Interviewer: What is the target, and where is the antibody meant to sit?

Designer: The target is GstB, a glutathione S-transferase from Pseudomonadota. The site lies mostly toward its C-terminus, on helices and loops that mix hydrophobic and charged side chains. All structures and binding outcomes here are computed predictions, not measurements.

Interviewer: The target sequence is: MLKIIGRVTSGNVMKPLWLAEEIGLEYEQIDLGGSFGGNDDPLYRAKNPMGLVPTIDDDGFILWESNTITRYLAAKHAPGTLCPADPQTRAMAETWMDWKLTAINPVMFPIFWGLVRTKPEDRDQGAIDAAIERGITLWGILDKHLANRDYIAGDALTIGDIPLGPQAFRWFELVKDRPAMPNLEAWYARLRARPAYKKICMNPLV

The starting antibody Fv, with its heavy and light variable domains, is: VH: QITLKESGPTLVKPTQTLTLTCTFSGFSLDERGEEVSWIRQPPGKALEWLASISINGSKSYNPSLKSRLTVTKDTSKNQVVLTMTNMDPVDTATYYCARLQHYILDYWGQGTLVTVSS VL: DIQMTQSPSSLSTSVGDRVTITCRASQDILIFVAWYQQKPGKAPKLLIYDASDLQSGVASRFSGSGSGTDFTFTISSLQPEDVATYFCQQDIPLPFTFGQGTKLEIK

Computed backbone of the complex, before any changes:
């Protein structure tokens, strides 16, 4: 039985949860992190030395790093579909997985933290606005990429989409005043129509 | 318990400016993903969306009415204010405020009938 | 703007009957239709969202289906308290648009 360890409100935990729901993979979700605590428990740290979420336990195989978990589960359970068989297609999908970590996370963190985790009276609005401006530039890059694609790697959902899905929800919920990005908006509508995305990624931001 | 209530004048003369206040409880605009929308319904006709305002103060307006509409918020009072200029008898309607969450209008106020009479 | 065309405009049936109301969007809106019940002098009440998802606290006799441009709202067995006007609404970004409504009455 696959175990996915981490609170369901974590954007990183949503990656393997969403993937598992998309392919009907049986799993047990275990609460840890945030208000549940447990990050500093020595037994947990033996599994995940960073003390972060998610961590998976796949019948004794322990793995952490949410993009790596996403690739592992897709390769194991959805080869040729969520994990593209063609090396060039997979490399393109993985480019956007890495881009999420290096480009999107740094702009989305100040937006999320400032608007969700910081009281209105304590907000640094200048920092939030600067992050939104950078976010418009970066999400605009994805918008252009999607001009002739339904999904990031082509006509179907792949590992390329999975890391960006939870961040897209945050972007569209938190940044209402934005320029038109018709291809990105169409991609997000396709995600919102998926039962798995609605169940896993479209939860109240906490 | 989520509630919304509209307040303001029930009678307005043509060309005047309408100002309506939505007072809500059980949620806050400084909470994640929540917006307040204004919708109107002329007697016997379809509902018409007017405007929405979000947690960060971002606003959206029905393009056909945008030049006449302003929506603002006061999060400390849990209030949203709609202003509509140059009222005309065709603007006679029941005006509602509603919570918008994830593109869904899930909780509505009771509405206030505004009559624009020449 | 997306036009939502609702049919029929009025309907008169008997308690216990199956009621079907349809809504057509002027363009593809995937699953993004909501259905509302509005009783005279009252605010609309959300029944169905995302074409088929039942709002919390809504009776199971209400259901919805469809995708793309054609959507159906059904009451499996009409009850006296279901006398109301019913509206569809698309929630694809701006402006939100509503059907003209269907008045439901009991014979």
């Amino acid at each position: 039985m696959l175990k996915i360890i981490g609170r369901v409100t974590s954007g990183n935990v949503m990656k393997p949860l969403w993937l598992a729901e998309e392919i009907g993979l049986e799993y047990e979700q275990i609460d840890l992190g945030g208000s549940f605590g447990g990050n500093d428990d020595p037994l947990y740290r033996a599994k995940n030395p960073m003390g972060l979420v998610p961590t998976i336990d796949d019948d004794g195989f322990i793995l952490w790093e949410s993009n790596t978990i996403t690739r592992y589960l897709a390769a194991k359970h959805a080869p040729g579909t969520l994990c593209p068989a063609d090396p060039q297609t997979r490399a393109m999908a993985e480019t956007w997985m890495d881009w999420k970590l290096t480009a999107i996370n740094p702009v989305m963190f100040p937006i999320f933290w400032g608007l969700v985790r910081t009281k209105p009276e304590d907000r640094d609005q200048g920092a939030i606005d600067a992050a939104i401006e950078r976010g418009i530039t970066l999400w605009g890059i994805l918008d252009k990429h999607l001009a002739n694609r339904d999904y990031i790697a082509g006509d179907a959902l792949t590992i390329g989409d999975i890391p960006l899905g939870p961040q897209a929800f945050r972007w569209f919920e938190l940044v209402k005043d934005r320029p038109a990005m018709p291809n990105l908006e169409a991609w997000y509508a396709r995600l919102r129509a998926r039962p798995a995305y609605k169940k896993i990624c479209m939860n109240p931001l906490v | 318990q989520i509630t919304l209530k509209e307040s303001g004048p029930t009678l307005v003369k043509p060309t005047q400016t309408l100002t309506l206040t939505c007072t809500f409880s059980g949620f806050s605009l400084d909470e994640r993903g929540e917006e307040v929308s204004w919708i109107r319904q002329p007697p016997g006709k379809a509902l018409e969306w007017l405007a929405s305002i979000s947690i960060n103060g971002s606003k959206s307006y029905n393009p056909s009415l945008k030049s006449r509409l302003t929506v603002t918020k006061d999060t400390s009072k849990n209030q949203v204010v709609l202003t509509m200029t140059n009222m005309d008898p065709v603007d006679t309607a029941t005006y509602y405020c509603a919570r918008l969450q994830h593109y869904i209008l899930d909780y509505w106020g009771q509405g206030t009938l505004v009559t624009v009479s020449s | 703007d997306i036009q939502m065309t609702q049919s029929p405009s009025s309907l008169s049936t008997s308690v216990g009957d199956r009621v079907t109301i349809t809504c057509r969007a002027s363009q593809d809106i995937l699953i993004f239709v909501a259905w509302y019940q509005q009783k005279p002098g009252k605010a609309p009440k959300l029944l169905i969202y995302d074409a088929s998802d039942l709002q919390s606290g809504v009776a199971s006799r209400f259901s919805g289906s469809g995708s793309g441009t054609d959507f159906t709202f059904t009451i499996s067995s009409l009850q006296p308290e279901d006398v109301a006007t019913y509206f569809c609404q698309q929630d694809i970004p701006l402006p939100f648009t509503f059907g003209q409504g269907t008045k439901l009455e009991i014979k």

Numbering runs sequentially along each chain, not by an antibody scheme. Each round is compared with the reference, the best design so far. What does heavy Y103L do?

Designer: It is predicted to impair binding. This CDR-H3 replacement trades an aromatic ring and its hydroxyl for a smaller aliphatic side chain. Neither the start nor the variant has a reliable placement on the target, so contacts cannot explain the result.

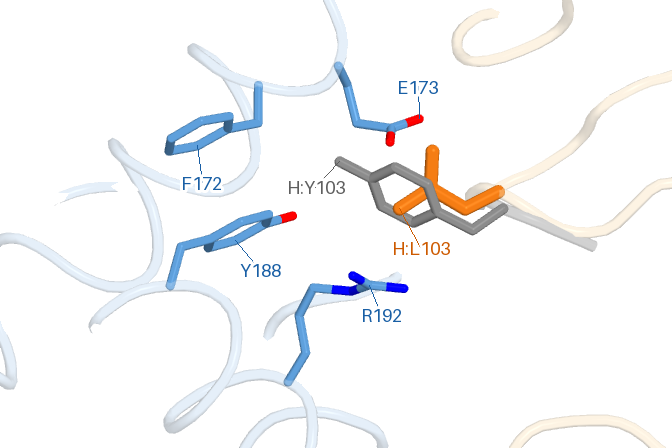
Heavy Y103L is shown with the old side chain in gray, the new one in orange, and target Phe172, Glu173, Tyr188 and Arg192 in blue. Here and below, any dashes link polar atoms that lie close in one sampled model; some don't hold up in repeat predictions, and the text doesn't count them.

Interviewer: What about heavy G33Y together with light D53L?

Designer: The pair is computed to be unfavorable. It adds a bulky ring to CDR-H1 and removes a negative charge from CDR-L2. The antibody's position remains uncertain, and neither replacement can be blamed individually.

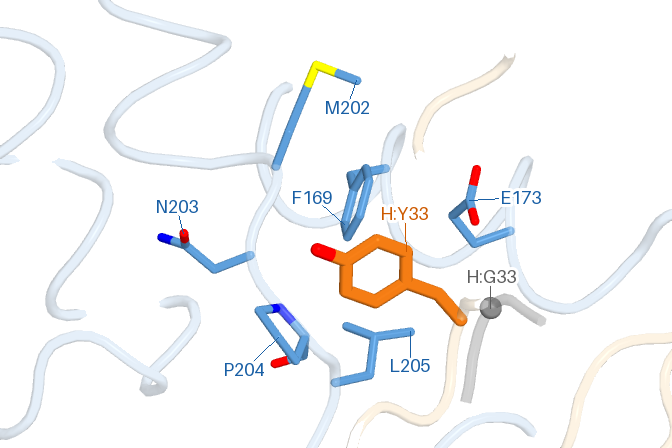
Heavy G33Y is shown with target Phe169, Glu173, Met202, Pro204 and Leu205.

Interviewer: And light L30I?

Designer: That is predicted to be damaging, so the start remains the reference. Isoleucine keeps this CDR-L1 position hydrophobic but moves the branch closer to the backbone. There is still no dependable model of the complex to say why that matters.

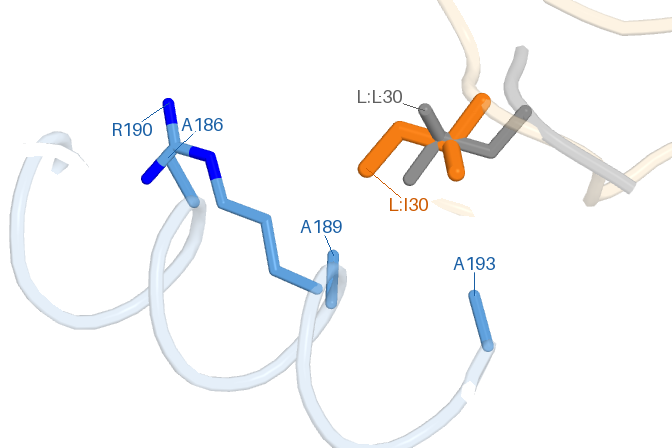
Light L30I is shown with target Ala186, Ala189, Arg190 and Ala193.

Interviewer: How does light I92Y fare?

Designer: It is predicted to improve binding greatly, and this variant becomes the reference. With isoleucine at this CDR-L3 position, the complex is poorly defined. Now it settles, with light Tyr92 resting against target Ala189. Alanine leaves a shallow surface on a helix, and a broad ring plausibly reaches and covers it better than a shorter, branched side chain.

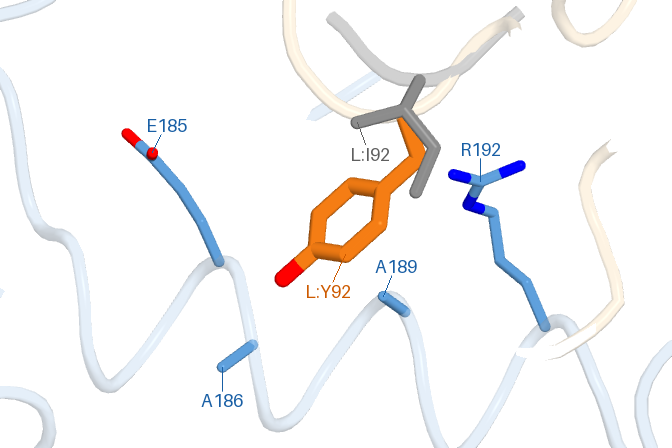
Light I92Y is shown with target Glu185, Ala186, Ala189 and Arg192.

Interviewer: With that carried forward, what does light F32Y do?

Designer: It is computed to be strongly unfavorable. In the reference, light Phe32 of CDR-L1 lies against target Ala189, Arg192 and Ala193, on the same helix. With the added hydroxyl, the antibody no longer has a well-defined placement. Tyrosine may fit that patch less comfortably, though no particular clash can be identified. Phenylalanine stays.

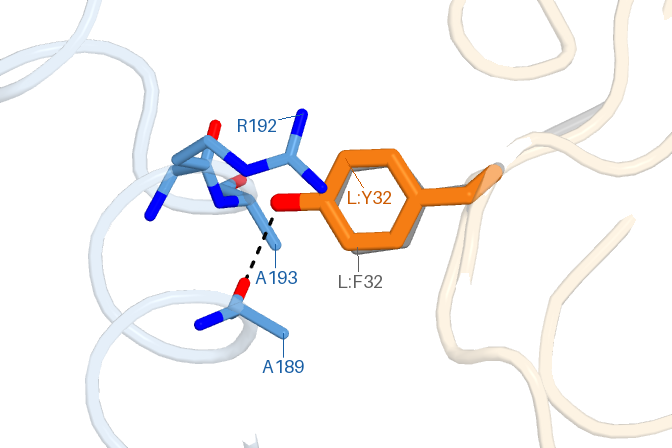
Light F32Y is shown with target Ala189, Arg192 and Ala193.

Interviewer: What happens with light L30V?

Designer: Binding is predicted to be greatly impaired, so the reference stands. Light Leu30 nestles against target Ala189 and Arg190, whereas the valine variant cannot be placed reliably. Valine is shorter, but isoleucine also loses to leucine, so size is probably not the whole story. Both branch next to the backbone, which suggests that leucine's more distant branch suits this helix.

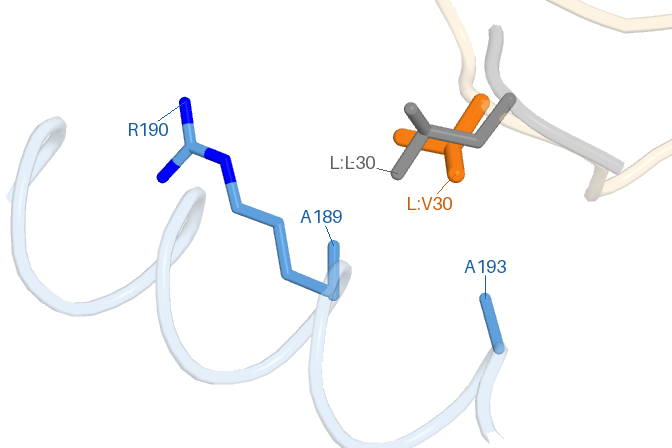
Light L30V is shown with target Ala189, Arg190 and Ala193.

Interviewer: And heavy H102L?

Designer: This replacement is predicted to be advantageous and joins the reference. The CDR-H3 histidine touches target Phe169. Leucine keeps that contact and also leans on target Glu173. A nonpolar side chain is probably a better partner for the phenyl ring here than the more polar imidazole.

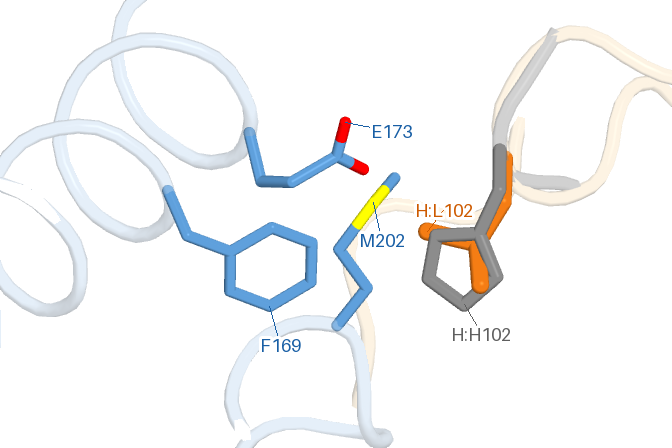
Heavy H102L is shown with target Phe169, Glu173 and Met202.

Interviewer: What about heavy Y103R, next door?

Designer: It is predicted to be severely damaging and is dropped. Heavy Tyr103 sits against target Tyr188 and Arg192. Arginine still touches Arg192 but loses Tyr188, and it brings a positive charge close to target Arg178 and Arg192. Repulsion likely adds to the cost of losing the ring. Leucine's earlier result also fits a preference for an aromatic here.

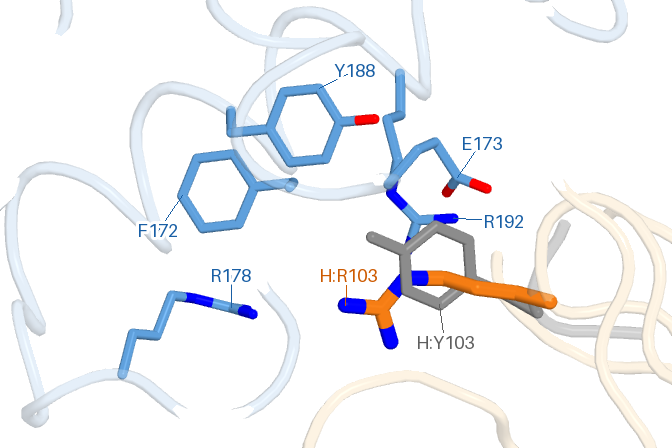
Heavy Y103R is shown with target Phe172, Glu173, Arg178, Tyr188 and Arg192.

Interviewer: How does the round with heavy E35D and light F32L turn out?

Designer: The combination is computed to be unfavorable, and neither replacement is kept. Heavy Glu35, in CDR-H1, lies along target Lys176 and forms a salt bridge with it. The shorter aspartate keeps the bridge, loses the packing and sits near the like charge of target Glu173. Light Leu32 retains target Ala189 and Arg192 but gives up Ala193, which light Leu30 picks up. Either loss of reach could be responsible.

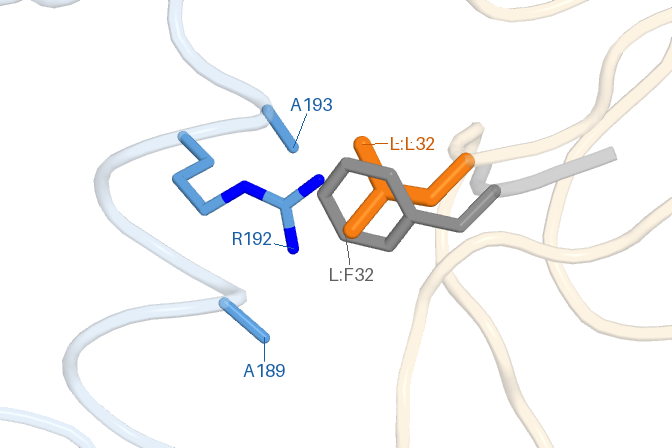
Light F32L is shown with target Ala189, Arg192 and Ala193.

Interviewer: And heavy E35Q with heavy L102K?

Designer: Together they are predicted to impair binding, leaving the reference unchanged. Glutamine still lies along target Lys176 but, being neutral, forms no salt bridge. Heavy Lys102 exchanges leucine's contacts with target Phe169 and Glu173 for a hydrogen bond to the backbone of target Met202. That bond apparently does not repay the losses, although this round cannot apportion them.

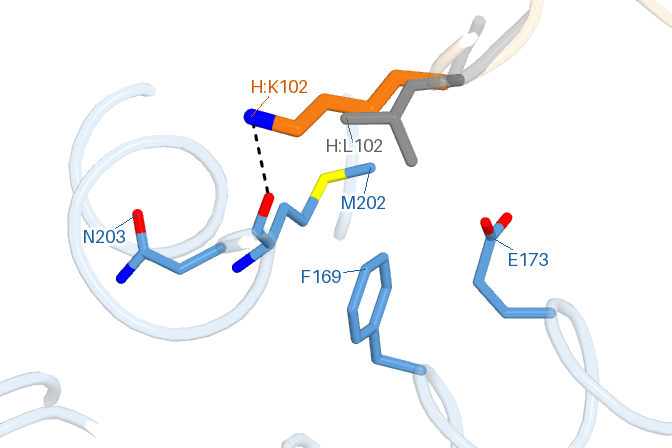
Heavy L102K is shown with target Phe169, Glu173, Met202 and Asn203.

Interviewer: What comes of heavy G33N with light F32Y?

Designer: The pair is predicted to be damaging and is not carried forward. Heavy Gly33 only grazes target Glu173 and Lys176, while asparagine presses against target Glu173 and Pro204. Light Tyr32 keeps phenylalanine's contacts and adds hydrogen bonds to the backbone of target Ala189 and Ala193. These apparent gains do not explain the outcome. Burying polar groups or losing glycine's flexibility may cost more than the new contacts return.

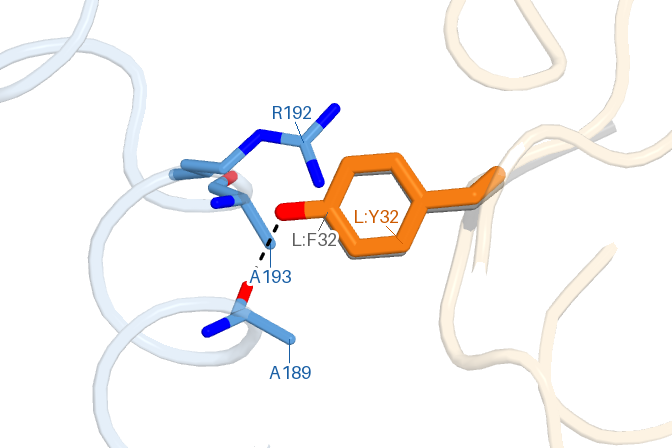
Light F32Y is shown beside target Ala189, Arg192 and Ala193.

Interviewer: What about heavy R32S with light L94D?

Designer: This pair is computed to be favorable, and both enter the reference. In CDR-H1, heavy Arg32 merely brushes target Pro204, whereas serine tucks against target Leu205 and hydrogen bonds to its backbone. In CDR-L3, light Leu94 has no lasting contact, and aspartate just reaches the oppositely charged target Arg178. Elsewhere, light Tyr92 gains contact with target Ala186, and heavy Asn56 loses a hydrogen bond to the backbone of target Leu174. Closer fit and charge matching could each help, but their effects are not separated.

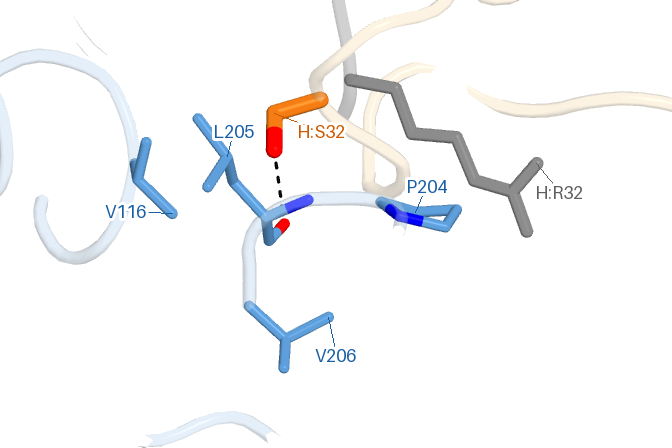
Heavy R32S is shown with target Val116, Pro204, Leu205 and Val206.

Interviewer: How does light Y92V compare?

Designer: It is predicted to impair binding sharply, so tyrosine stays. The ring covers target Ala186 and Ala189, while valine makes only glancing contact with target Ala189 and Arg192. A new hydrogen bond from heavy Tyr103 to target Glu173 does not compensate. Like the starting isoleucine, valine seems too small to span this surface.

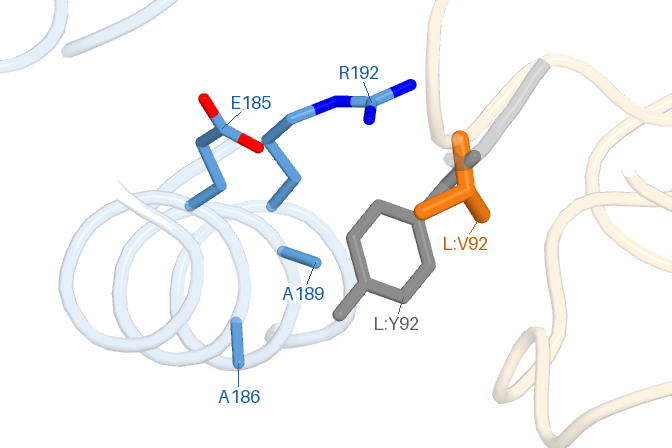
Light Y92V is shown with target Glu185, Ala186, Ala189 and Arg192.

Interviewer: And heavy S58W?

Designer: The replacement is computed to be unfavorable and is set aside. Heavy Ser58, in CDR-H2, touches target Lys176 and hydrogen bonds to the backbone of target Leu174 and Lys176. Tryptophan spreads over target Ile132, Lys176 and Asp177 and keeps the Leu174 bond, but the Lys176 bond disappears. Light Tyr92 also loses target Ala186, hinting that the added bulk shifts the antibody.

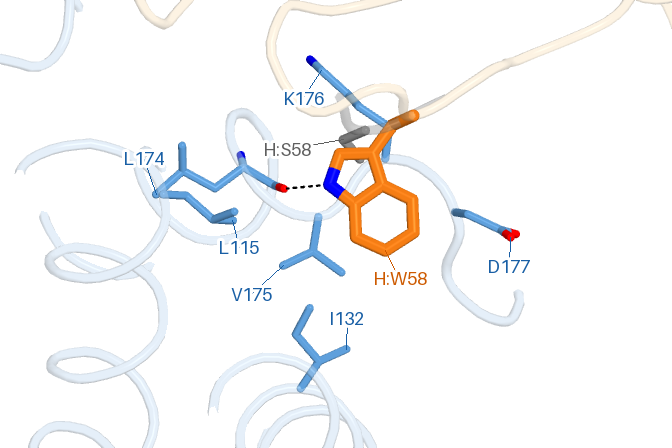
Heavy S58W is shown with target Ile132, Leu174, Lys176 and Asp177.

Interviewer: What does light Y92V do alongside light D94R?

Designer: That combination is predicted to be highly damaging, and the reference holds. Valine again gives up the ring's packing and only skims target Ala189 and Arg192. Light position 94 goes from an acid at the edge of target Arg178 to a positive charge near target Lys176. The hydrogen bond to the target Leu174 backbone also passes from heavy Ser58 to heavy Asn56. Repulsion may contribute, but valine alone is already very costly, so arginine's share is unclear.

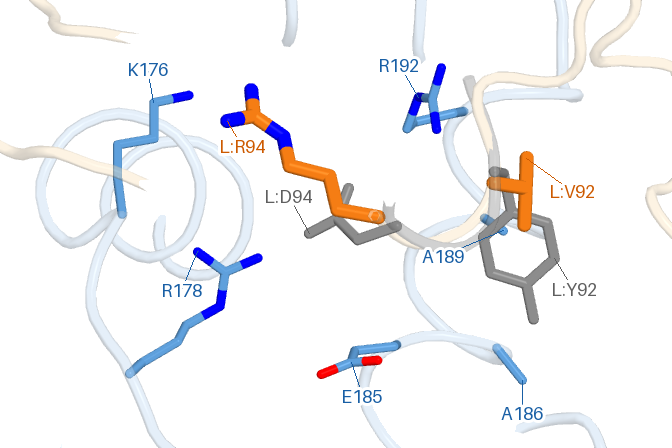
Light Y92V and D94R are shown with target Lys176, Arg178, Ala186, Ala189 and Arg192.

Interviewer: Which design ranks highest overall?

Designer: The one carrying heavy R32S and H102L with light I92Y and L94D. It is predicted to bind far better than the start, and its interface is modelled with confidence.

Its sequence is: VH: QITLKESGPTLVKPTQTLTLTCTFSGFSLDESGEEVSWIRQPPGKALEWLASISINGSKSYNPSLKSRLTVTKDTSKNQVVLTMTNMDPVDTATYYCARLQLYILDYWGQGTLVTVSS VL: DIQMTQSPSSLSTSVGDRVTITCRASQDILIFVAWYQQKPGKAPKLLIYDASDLQSGVASRFSGSGSGTDFTFTISSLQPEDVATYFCQQDYPDPFTFGQGTKLEIK

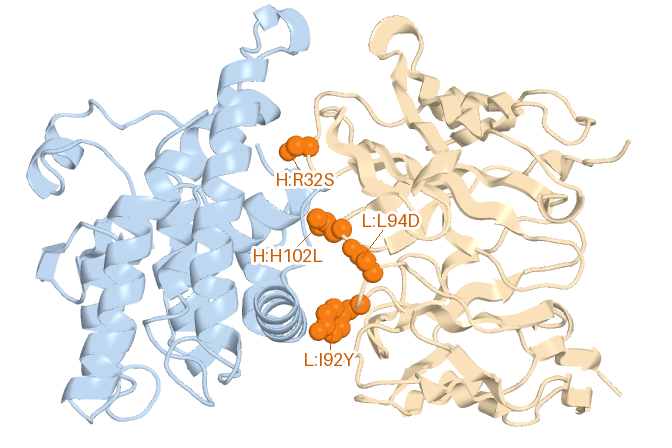
The whole final complex is shown with the target in pale blue, the antibody in pale orange, and side chains that differ from the start as orange spheres.

Interviewer: So what does this target want from a binder?

Designer: Along the target helix from Ala186 to Ala193, the predictions favor broad, well-shaped packing from light Tyr92, Phe32 and Leu30. In CDR-H3, they favor nonpolar heavy Leu102 against target Phe169, and aromatic heavy Tyr103 against target Tyr188, Arg192 and Met202. Small hydrogen-bonding side chains appear to suit the accessible backbone: heavy Ser58 at target Leu174 and Lys176, and heavy Ser32 at target Leu205, though the latter is only seen together with light Asp94.

Opposite charges complete the modelled interface. Heavy Glu35 pairs with target Lys176, light Asp91 with target Arg192, light Asp50 and Asp53 with target Lys198, and heavy framework Lys66 with target Asp177, although no round isolates these salt bridges.

The predictions disfavor valine or isoleucine at light 30 and 92, an added hydroxyl at light 32, and tryptophan's bulk at heavy 58. They also favor keeping the ring at heavy 103 and avoiding a positive charge there, beside the target's arginines.